Designing a minibinder against an N-acetyltransferase domain-containing protein

A lone tyrosine sits in a loop of the site studied here, on an N-acetyltransferase domain-containing protein from Bdellovibrionota. The site also takes in helix and strand residues, many of them nonpolar. All structures and statements about binding below come from computation, not from experiments.

Target sequence: MRGMSDLTIEYFLYDQISSDIVKEIVSMEREIFPSPMKEEKIARELSSKFNITILIAYEEGNPIGYKVGFERSKRIYYSWIGGVIPIHRGKGIASELMRRQHQIITEMGYRVVCTQTSNSFKPMVILNLNSGFDIKGVIQSTGDDYLTIVMEKALS

Starting binder: SDNSPNSQKDFIKLLKKLMATDDKEEFKELLEDFFKIDLDEEDYDVEEIYKSVKNSKGFPAKKEQ

Structure prediction before any mutation:
């Protein structure tokens, strides 16, 4: 299966941020989102979090996908940001990143993973539904025309 | 109706339609039309999405218009 028509994709787990990792995330964000998150915001958000997981997918040393989360509470994990650059979509990378994140946090003892996403980021909504997240609510964002969709998945 | 004030209501309306639809082909068409995607091309599993949406019944969001 591997090596039919694709290159080897390698998945790395990091439990700490570094300047290089933040730069890699931002480089991918620029290819994925019209308003990519900035380096200083990523560094600031993660500097105060516990049990961070940063998964990055690489093809020939190039970062092509990522999935970042951290503890929300002792039993609840939060999946914060993630994505796969457009040219590499359709290869199961986003699903594999999510599978790995959920396996890791289940082994760490979390029972629920939750996430929030905008209804304007339709691929993420569909990915979450496909991966077994339930919609638990919606939040109307002040001053914006989008909804925040609150989703949860029970980890076995 | 993809204008700013209606995007939130449109999403809630979609959810209610999806939760009410038992025909999986109609369910798939609703998703693909709203999200402007081809679920088969993107390698998504309609059965898993169907289960997730059905498990979302009863959340406190509602269409009240």
């Amino acid at each position: 299966m591997r090596g039919m028509s694709d290159l080897t994709i390698e998945y790395f787990l990091y439990d700490q941020i570094s300047s290089d990792i933040v730069k890699e995330i931002v480089s991918m964000e620029r290819e994925i989102f019209p308003s990519p998150m900035k380096e200083e915001k990523i560094a600031r958000e993660l500097s105060s979090k516990f049990n961070i997981t940063i998964l990055i997918a690489y093809e020939e040393g190039n970062p092509i996908g990522y999935k970042v989360g951290f503890e929300r509470s002792k039993r609840i994990y939060y999946s914060w940001i993630g994505g796969v650059i457009p040219i590499h979509r359709g290869k199961g990378i986003a699903s594999e990143l999510m599978r790995r994140q959920h396996q890791i946090i289940t082994e760490m003892g979390y029972r629920v993973v939750c996430t929030q996403t905008s209804n304007s980021f339709k691929p993420m909504v569909i990915l979450n539904l496909n991966s077994g997240f339930d919609i638990k609510g919606v939040i109307q964002s002040t001053g914006d025309d989008y909804l925040t969709i609150v989703m949860e998945k029970a980890l076995s | 109706s993809d204008n700013s004030p209606n995007s939130q209501k449109d999403f809630i309306k979609l959810l209610k339609k999806l939760m009410a639809t038992d025909d999986k082909e109609e369910f798939k068409e609703l998703l693909e039309d709203f999200f402007k995607i081809d679920l088969d091309e993107e390698d998504y599993d309609v059965e898993e999405i169907y289960k997730s949406v059905k498990n979302s019944k009863g959340f406190p969001a509602k269409k009240e218009q």

The binder's first helix meets that tyrosine, Y146, and the target's strands, while its second and third helices meet the target helix spanning K122 to N130. Binder positions run from 1 to 65, and every residue numbered above 100 is the target's. Each variant is made from the running best and compared with it, and replacements are carried forward only when predicted binding is improved.

Q: Binder loop residue F59 rests against target I135, K136 and G137. What does F59L do?

A: Predicted binding is essentially unchanged, so F59 stays. Leucine only grazes those residues, but binder P60 now meets G137, which may offset the loss.

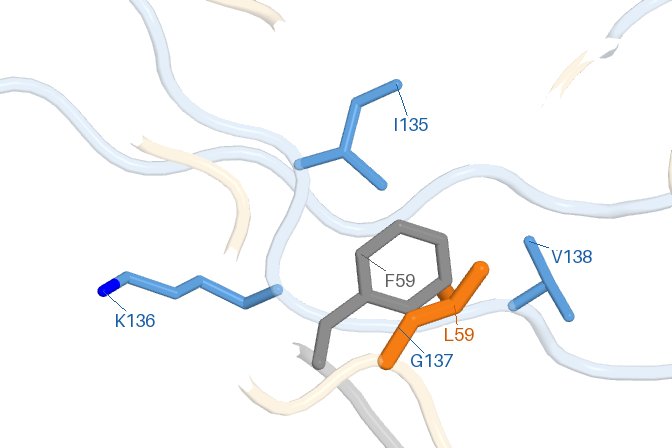
F59L beside target I135, K136, G137 and V138, with the old side chain gray, the new one orange and target residues blue. In every panel, a dashed line is a polar contact in that particular model; only those that persist from model to model count as bonds in the text.

Q: V53, in the third helix, contacts target L129. How does V53F fare?

A: Predicted binding is greatly reduced, and the binder cannot be placed reliably. A phenyl ring is probably too bulky for the space that valine fills.

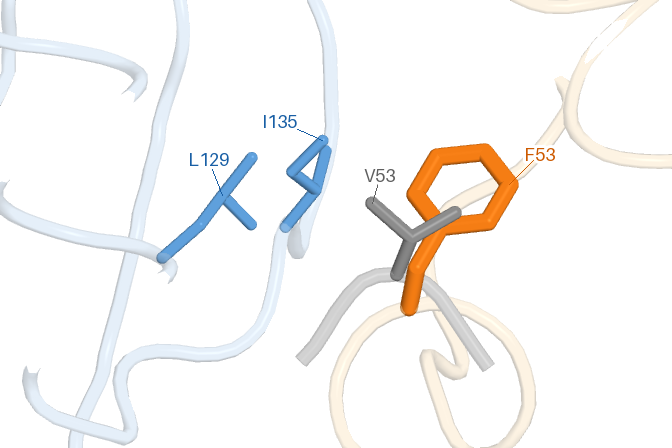
V53F with target L129 and I135.

Q: F35, in the second helix, lies against target K122, V125 and I126. What follows from F35E?

A: The replacement reduces predicted binding and leaves the arrangement of the complex uncertain. Glutamate could in principle pair with K122, but putting a charge against V125 and I126 likely costs more than that would return.

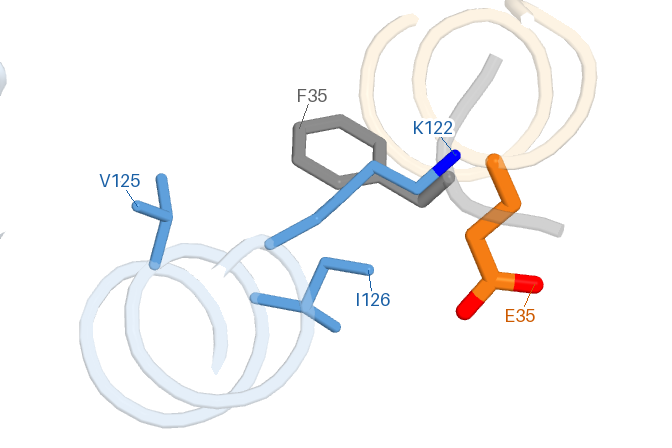
F35E with target K122, V125 and I126.

Q: Its neighbor F34 just brushes target K122. What is the effect of F34Y?

A: Predicted binding is improved, and Y34 enters the running best. It packs against K122 and hydrogen-bonds to it through the binder backbone. That bond does not use the added hydroxyl, so the gain may come from better seating of this helix.

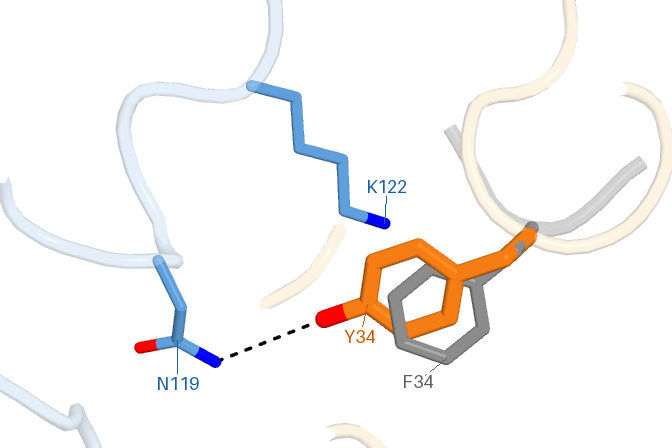
F34Y near target N119 and K122.

Q: Q8, in the first helix, contacts target Q140, Y146 and L147 and hydrogen-bonds to the backbone of D144 and Y146. What happens with Q8L?

A: Predicted binding is reduced. Leucine lies against V138, Q140 and L147, and nearby contacts rearrange. Its side chain cannot form hydrogen bonds, and the new packing apparently does not make up for those lost with the target loop.

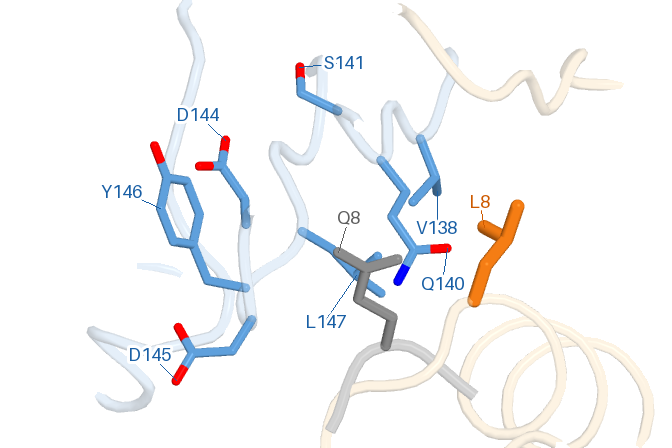
Q8L among target V138, Q140, D144, Y146 and L147.

Q: Loop residue E42 has no lasting contact with the target. Does E42F matter?

A: It does: predicted binding is reduced. Phenylalanine finds no steady partner either, while binder Q8 loses its bonds to D144 and Y146. The effect seems indirect, and local contacts do not explain it.

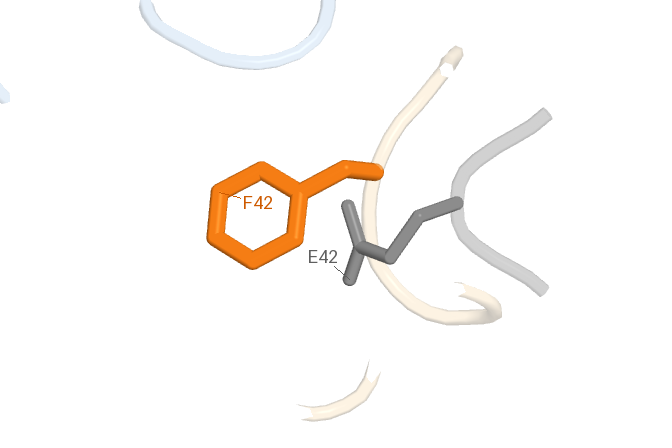
E42F, with no target residue near enough to draw.

Q: D2, near the binder's amino terminus, forms a salt bridge with target K122. What does D2N do?

A: Predicted binding is about unchanged, and D2 remains. Neutral asparagine holds no steady contact, which suggests that the salt bridge contributes little, as is common on flexible tails.

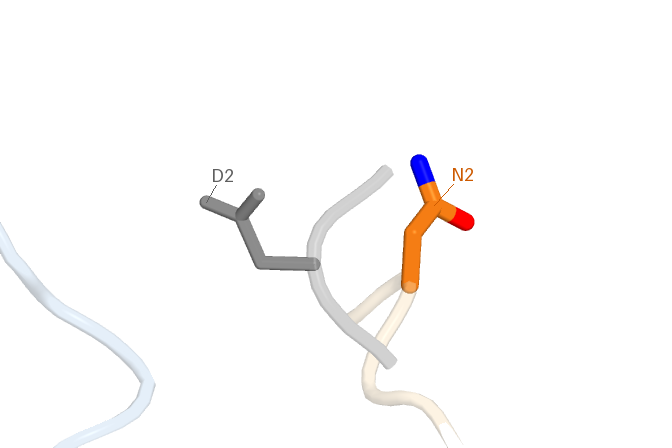
D2N, with the earlier binder laid onto the new pose.

Q: E48, in the third helix, skims target L129 and N130. What comes of reversing its charge with E48K?

A: This improves predicted binding, and K48 is carried forward. Lysine settles against N130, plausibly using its long hydrocarbon stem. Elsewhere, binder S7 reaches Y146 and Q8 bonds to the S141 backbone. No salt bridge appears, so the role of the charge is unclear.

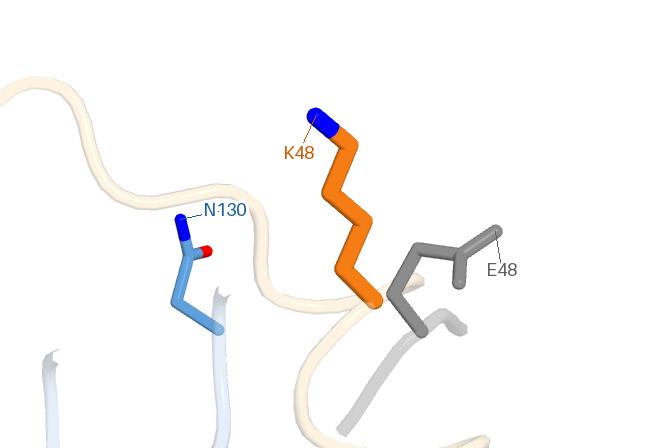
E48K beside target N130.

Q: Q8 now bonds to target Q140, S141, D144 and Y146, while binder K63, in the tail, has no steady partner. How do Q8L and K63V fare together?

A: Predicted binding is reduced. L8 touches V138 and L147 without glutamine's bonds, and V63 stays unengaged. Given its earlier result alone, Q8L is the likelier cause.

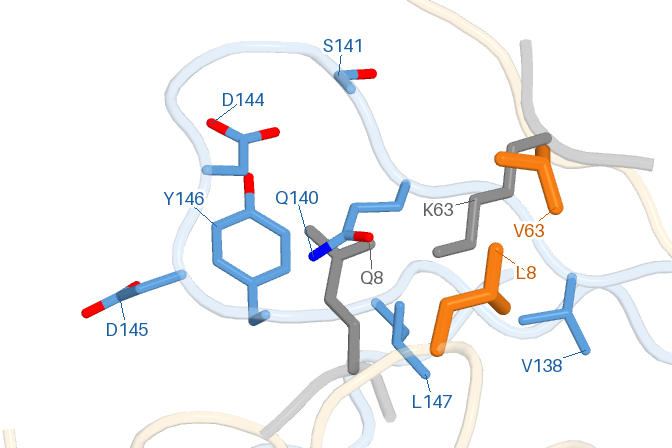
The Q8L, K63V variant with target V138, Q140, S141 and D144 to L147.

Q: Loop residue I37 leans on target I126. What does shortening it with I37V do?

A: Predicted binding is reduced, so I37 stays. Valine hardly reaches I126, and binder S7, Q8 and Y34 also lose contacts. The missing methyl group may loosen the fit against the target helix in this design.

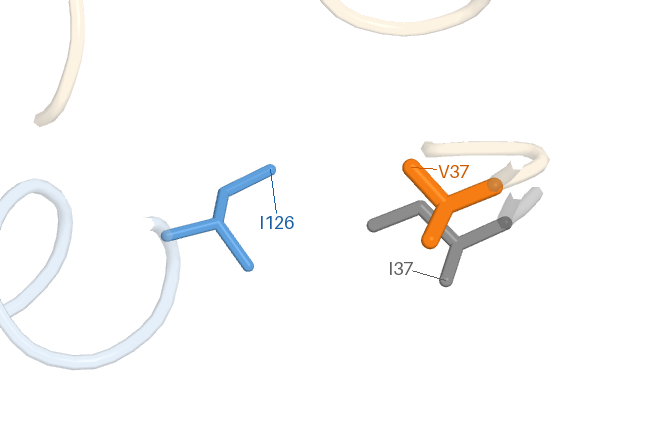
I37V beside target I126.

Q: G58, in the loop after the third helix, makes no persistent target contact. What about G58P?

A: Predicted binding is improved, and this variant becomes the running best. Proline rests on target I135, and binder S52 gains a bond to the F133 backbone, although Q8 loses its bond to Q140. The ring probably both adds nonpolar contact and stiffens the loop.

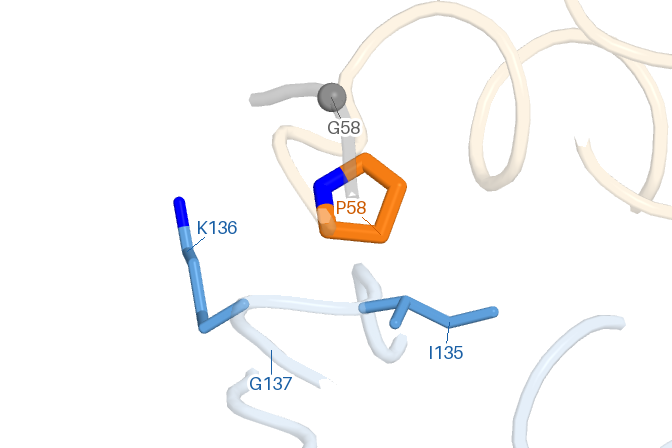
G58P with target I135, K136 and G137.

Q: I49, in the third helix, sits against target I126, L129 and N130. How does I49R fare?

A: Predicted binding is sharply reduced, with no dependable placement of the binder. A long, charged side chain likely suits this largely nonpolar patch poorly.

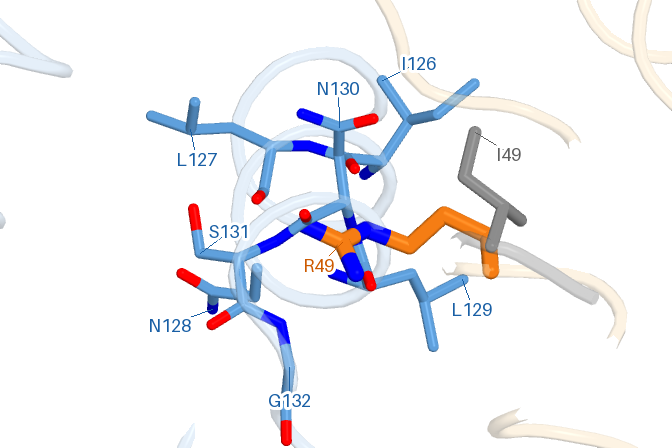
I49R laid onto the earlier design's pose, with target I126 to G132.

Q: S4, in the opening loop, has no steady target contact in the running best. What does S4W bring?

A: Predicted binding is greatly reduced. Tryptophan meets target N119 and K122 and bonds to the N119 backbone, but the binder shifts and Q8 loses its hold on D144 and Y146. The new contacts seem to displace more valuable ones.

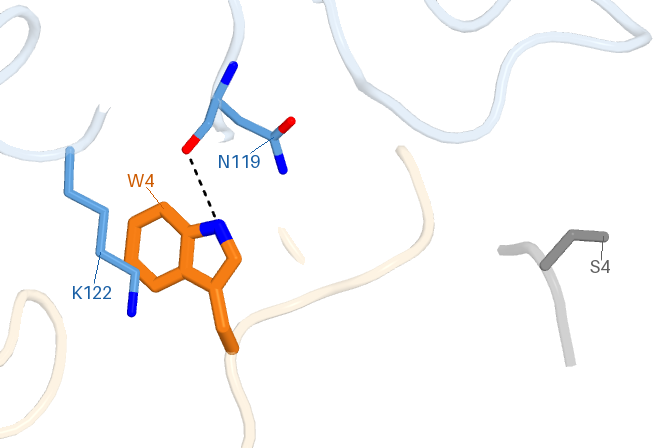
S4W near target N119 and K122, with the earlier binder laid onto the new pose.

Q: Q8 still bonds to the backbone of target S141, D144 and Y146, and K63 remains unengaged. What do Q8L and K63V do with P58 present?

A: Here predicted binding is strongly reduced. L8 again meets V138 and L147, V63 finds no partner, and the binder shifts. This fits the idea that glutamine's bonds help position the first helix.

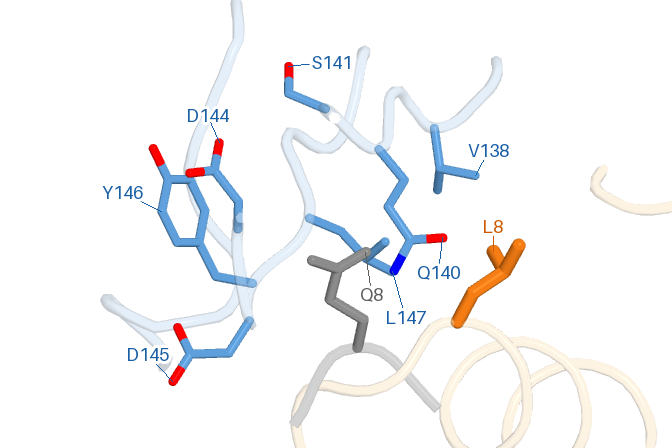
Q8L with target V138, Q140, S141 and D144 to L147.

Q: I49 still contacts target I126, L129 and N130. What happens with I49A?

A: Predicted binding is greatly reduced, and no trustworthy complex emerges. With small alanine and charged arginine both disfavored, the position appears to need nonpolar bulk.

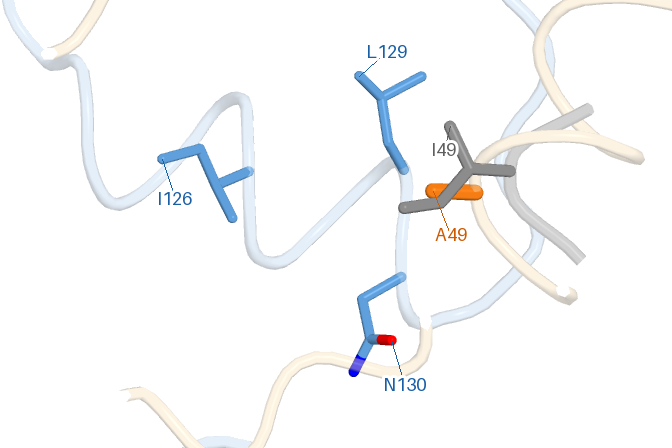
I49A with target I126, L129 and N130.

Q: L15, in the first helix, and loop residue S56 both touch target I135, and S56 also bonds to its backbone. What is the result of L15V with S56W?

A: The pair greatly reduces predicted binding and leaves the binder's position unresolved. Valine may fall short of I135, or tryptophan may crowd the strand while removing serine's bond. Their effects cannot be separated here.

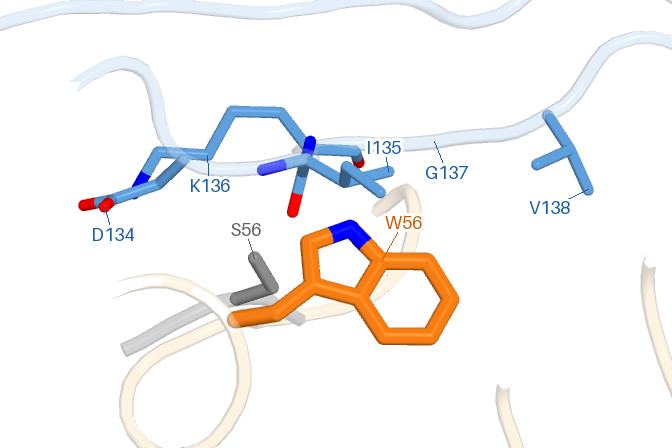
S56W laid onto the earlier design's pose, with target D134 to V138.

Q: I37 contacts target I126, and loop residue D45 bonds through its backbone to target N130. How do I37V and D45S fare together?

A: Predicted binding is improved, and both replacements are kept. V37 only brushes I126 and S45 retains the backbone bond, so the contacts offer no explanation. The earlier I37V result hints that D45S helps, but D45S is not tested alone and the running best has since gained P58.

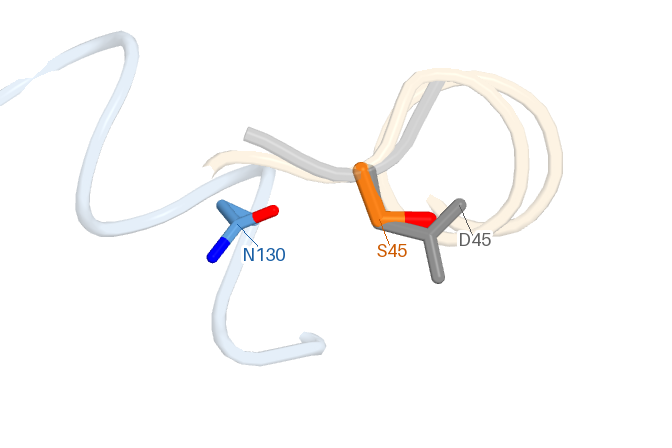
D45S beside target N130.

Q: Loop residue Y44 covers target I126, L127 and N130. What does Y44S do?

A: Predicted binding is reduced by a wide margin. Serine loses L127 and scarcely reaches I126 and N130, while binder S7 and Q8 also shed contacts. The broad aromatic ring probably anchors this loop on the target helix.

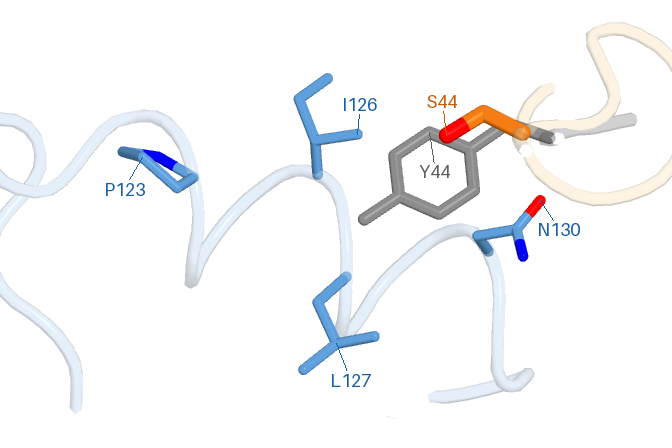
Y44S with target P123, I126, L127 and N130.

Q: V37 grazes target I126, while S56 touches and hydrogen-bonds to target I135. What follows from V37Y with S56W?

A: Predicted binding is greatly reduced, and the binder has no reliable position. Both variants containing S56W behave this way, which suggests crowding at the strand, though neither isolates that replacement.

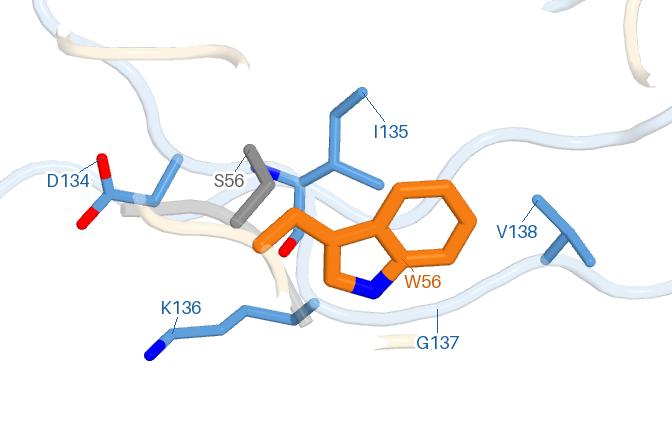
S56W with target D134 to V138.

The overall best design carries F34Y, I37V, D45S, E48K and G58P. Its predicted binding is greatly improved over the start, and its interface is modelled with confidence.

Final binder: SDNSPNSQKDFIKLLKKLMATDDKEEFKELLEDYFKVDLDEEDYSVEKIYKSVKNSKPFPAKKEQ

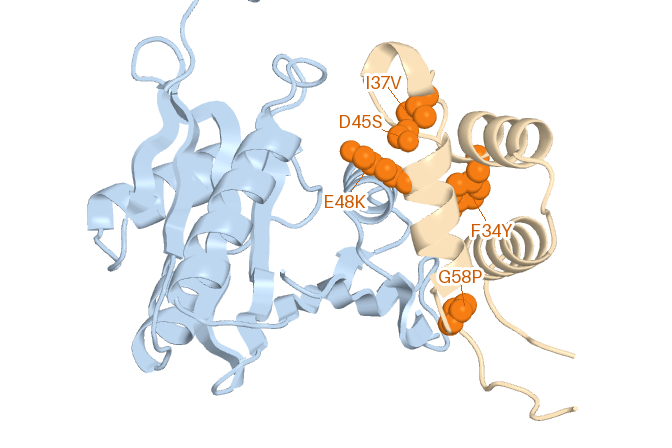
The final complex, with the target pale blue, the binder pale orange and side chains that differ from the start as orange spheres.

Against the target helix, the predictions favor well-fitted nonpolar side chains: aromatic F35 over V125 and I126, aromatic Y44 over I126 and L127, and branched I49 and compact V53 against L129. Around that core they favor tyrosine at binder position 34, beside K122, and lysine at 48, beside N130. Valine at 37 is favored only in combination with serine at 45.

At the target loop, the predictions favor glutamine at position 8, whose amide can bond to the backbone of S141, D144 and Y146. At I135, the favored design keeps a small hydrogen-bonding serine at 56 and adds proline at 58. Binder F11, I12 and L15 supply further nonpolar contact and S52 bonds to the target backbone, although their individual contributions are untested.

The predictions argue against placing charge at 35 or 49, shrinking 44 or 49, and trading the amide at 8 for leucine. They also disfavor the large rings tried at 4, 42, 53 and probably 56. An added contact appears to help most when the binder keeps its seat on the target helix and its hydrogen bonds to the backbone of the target loop.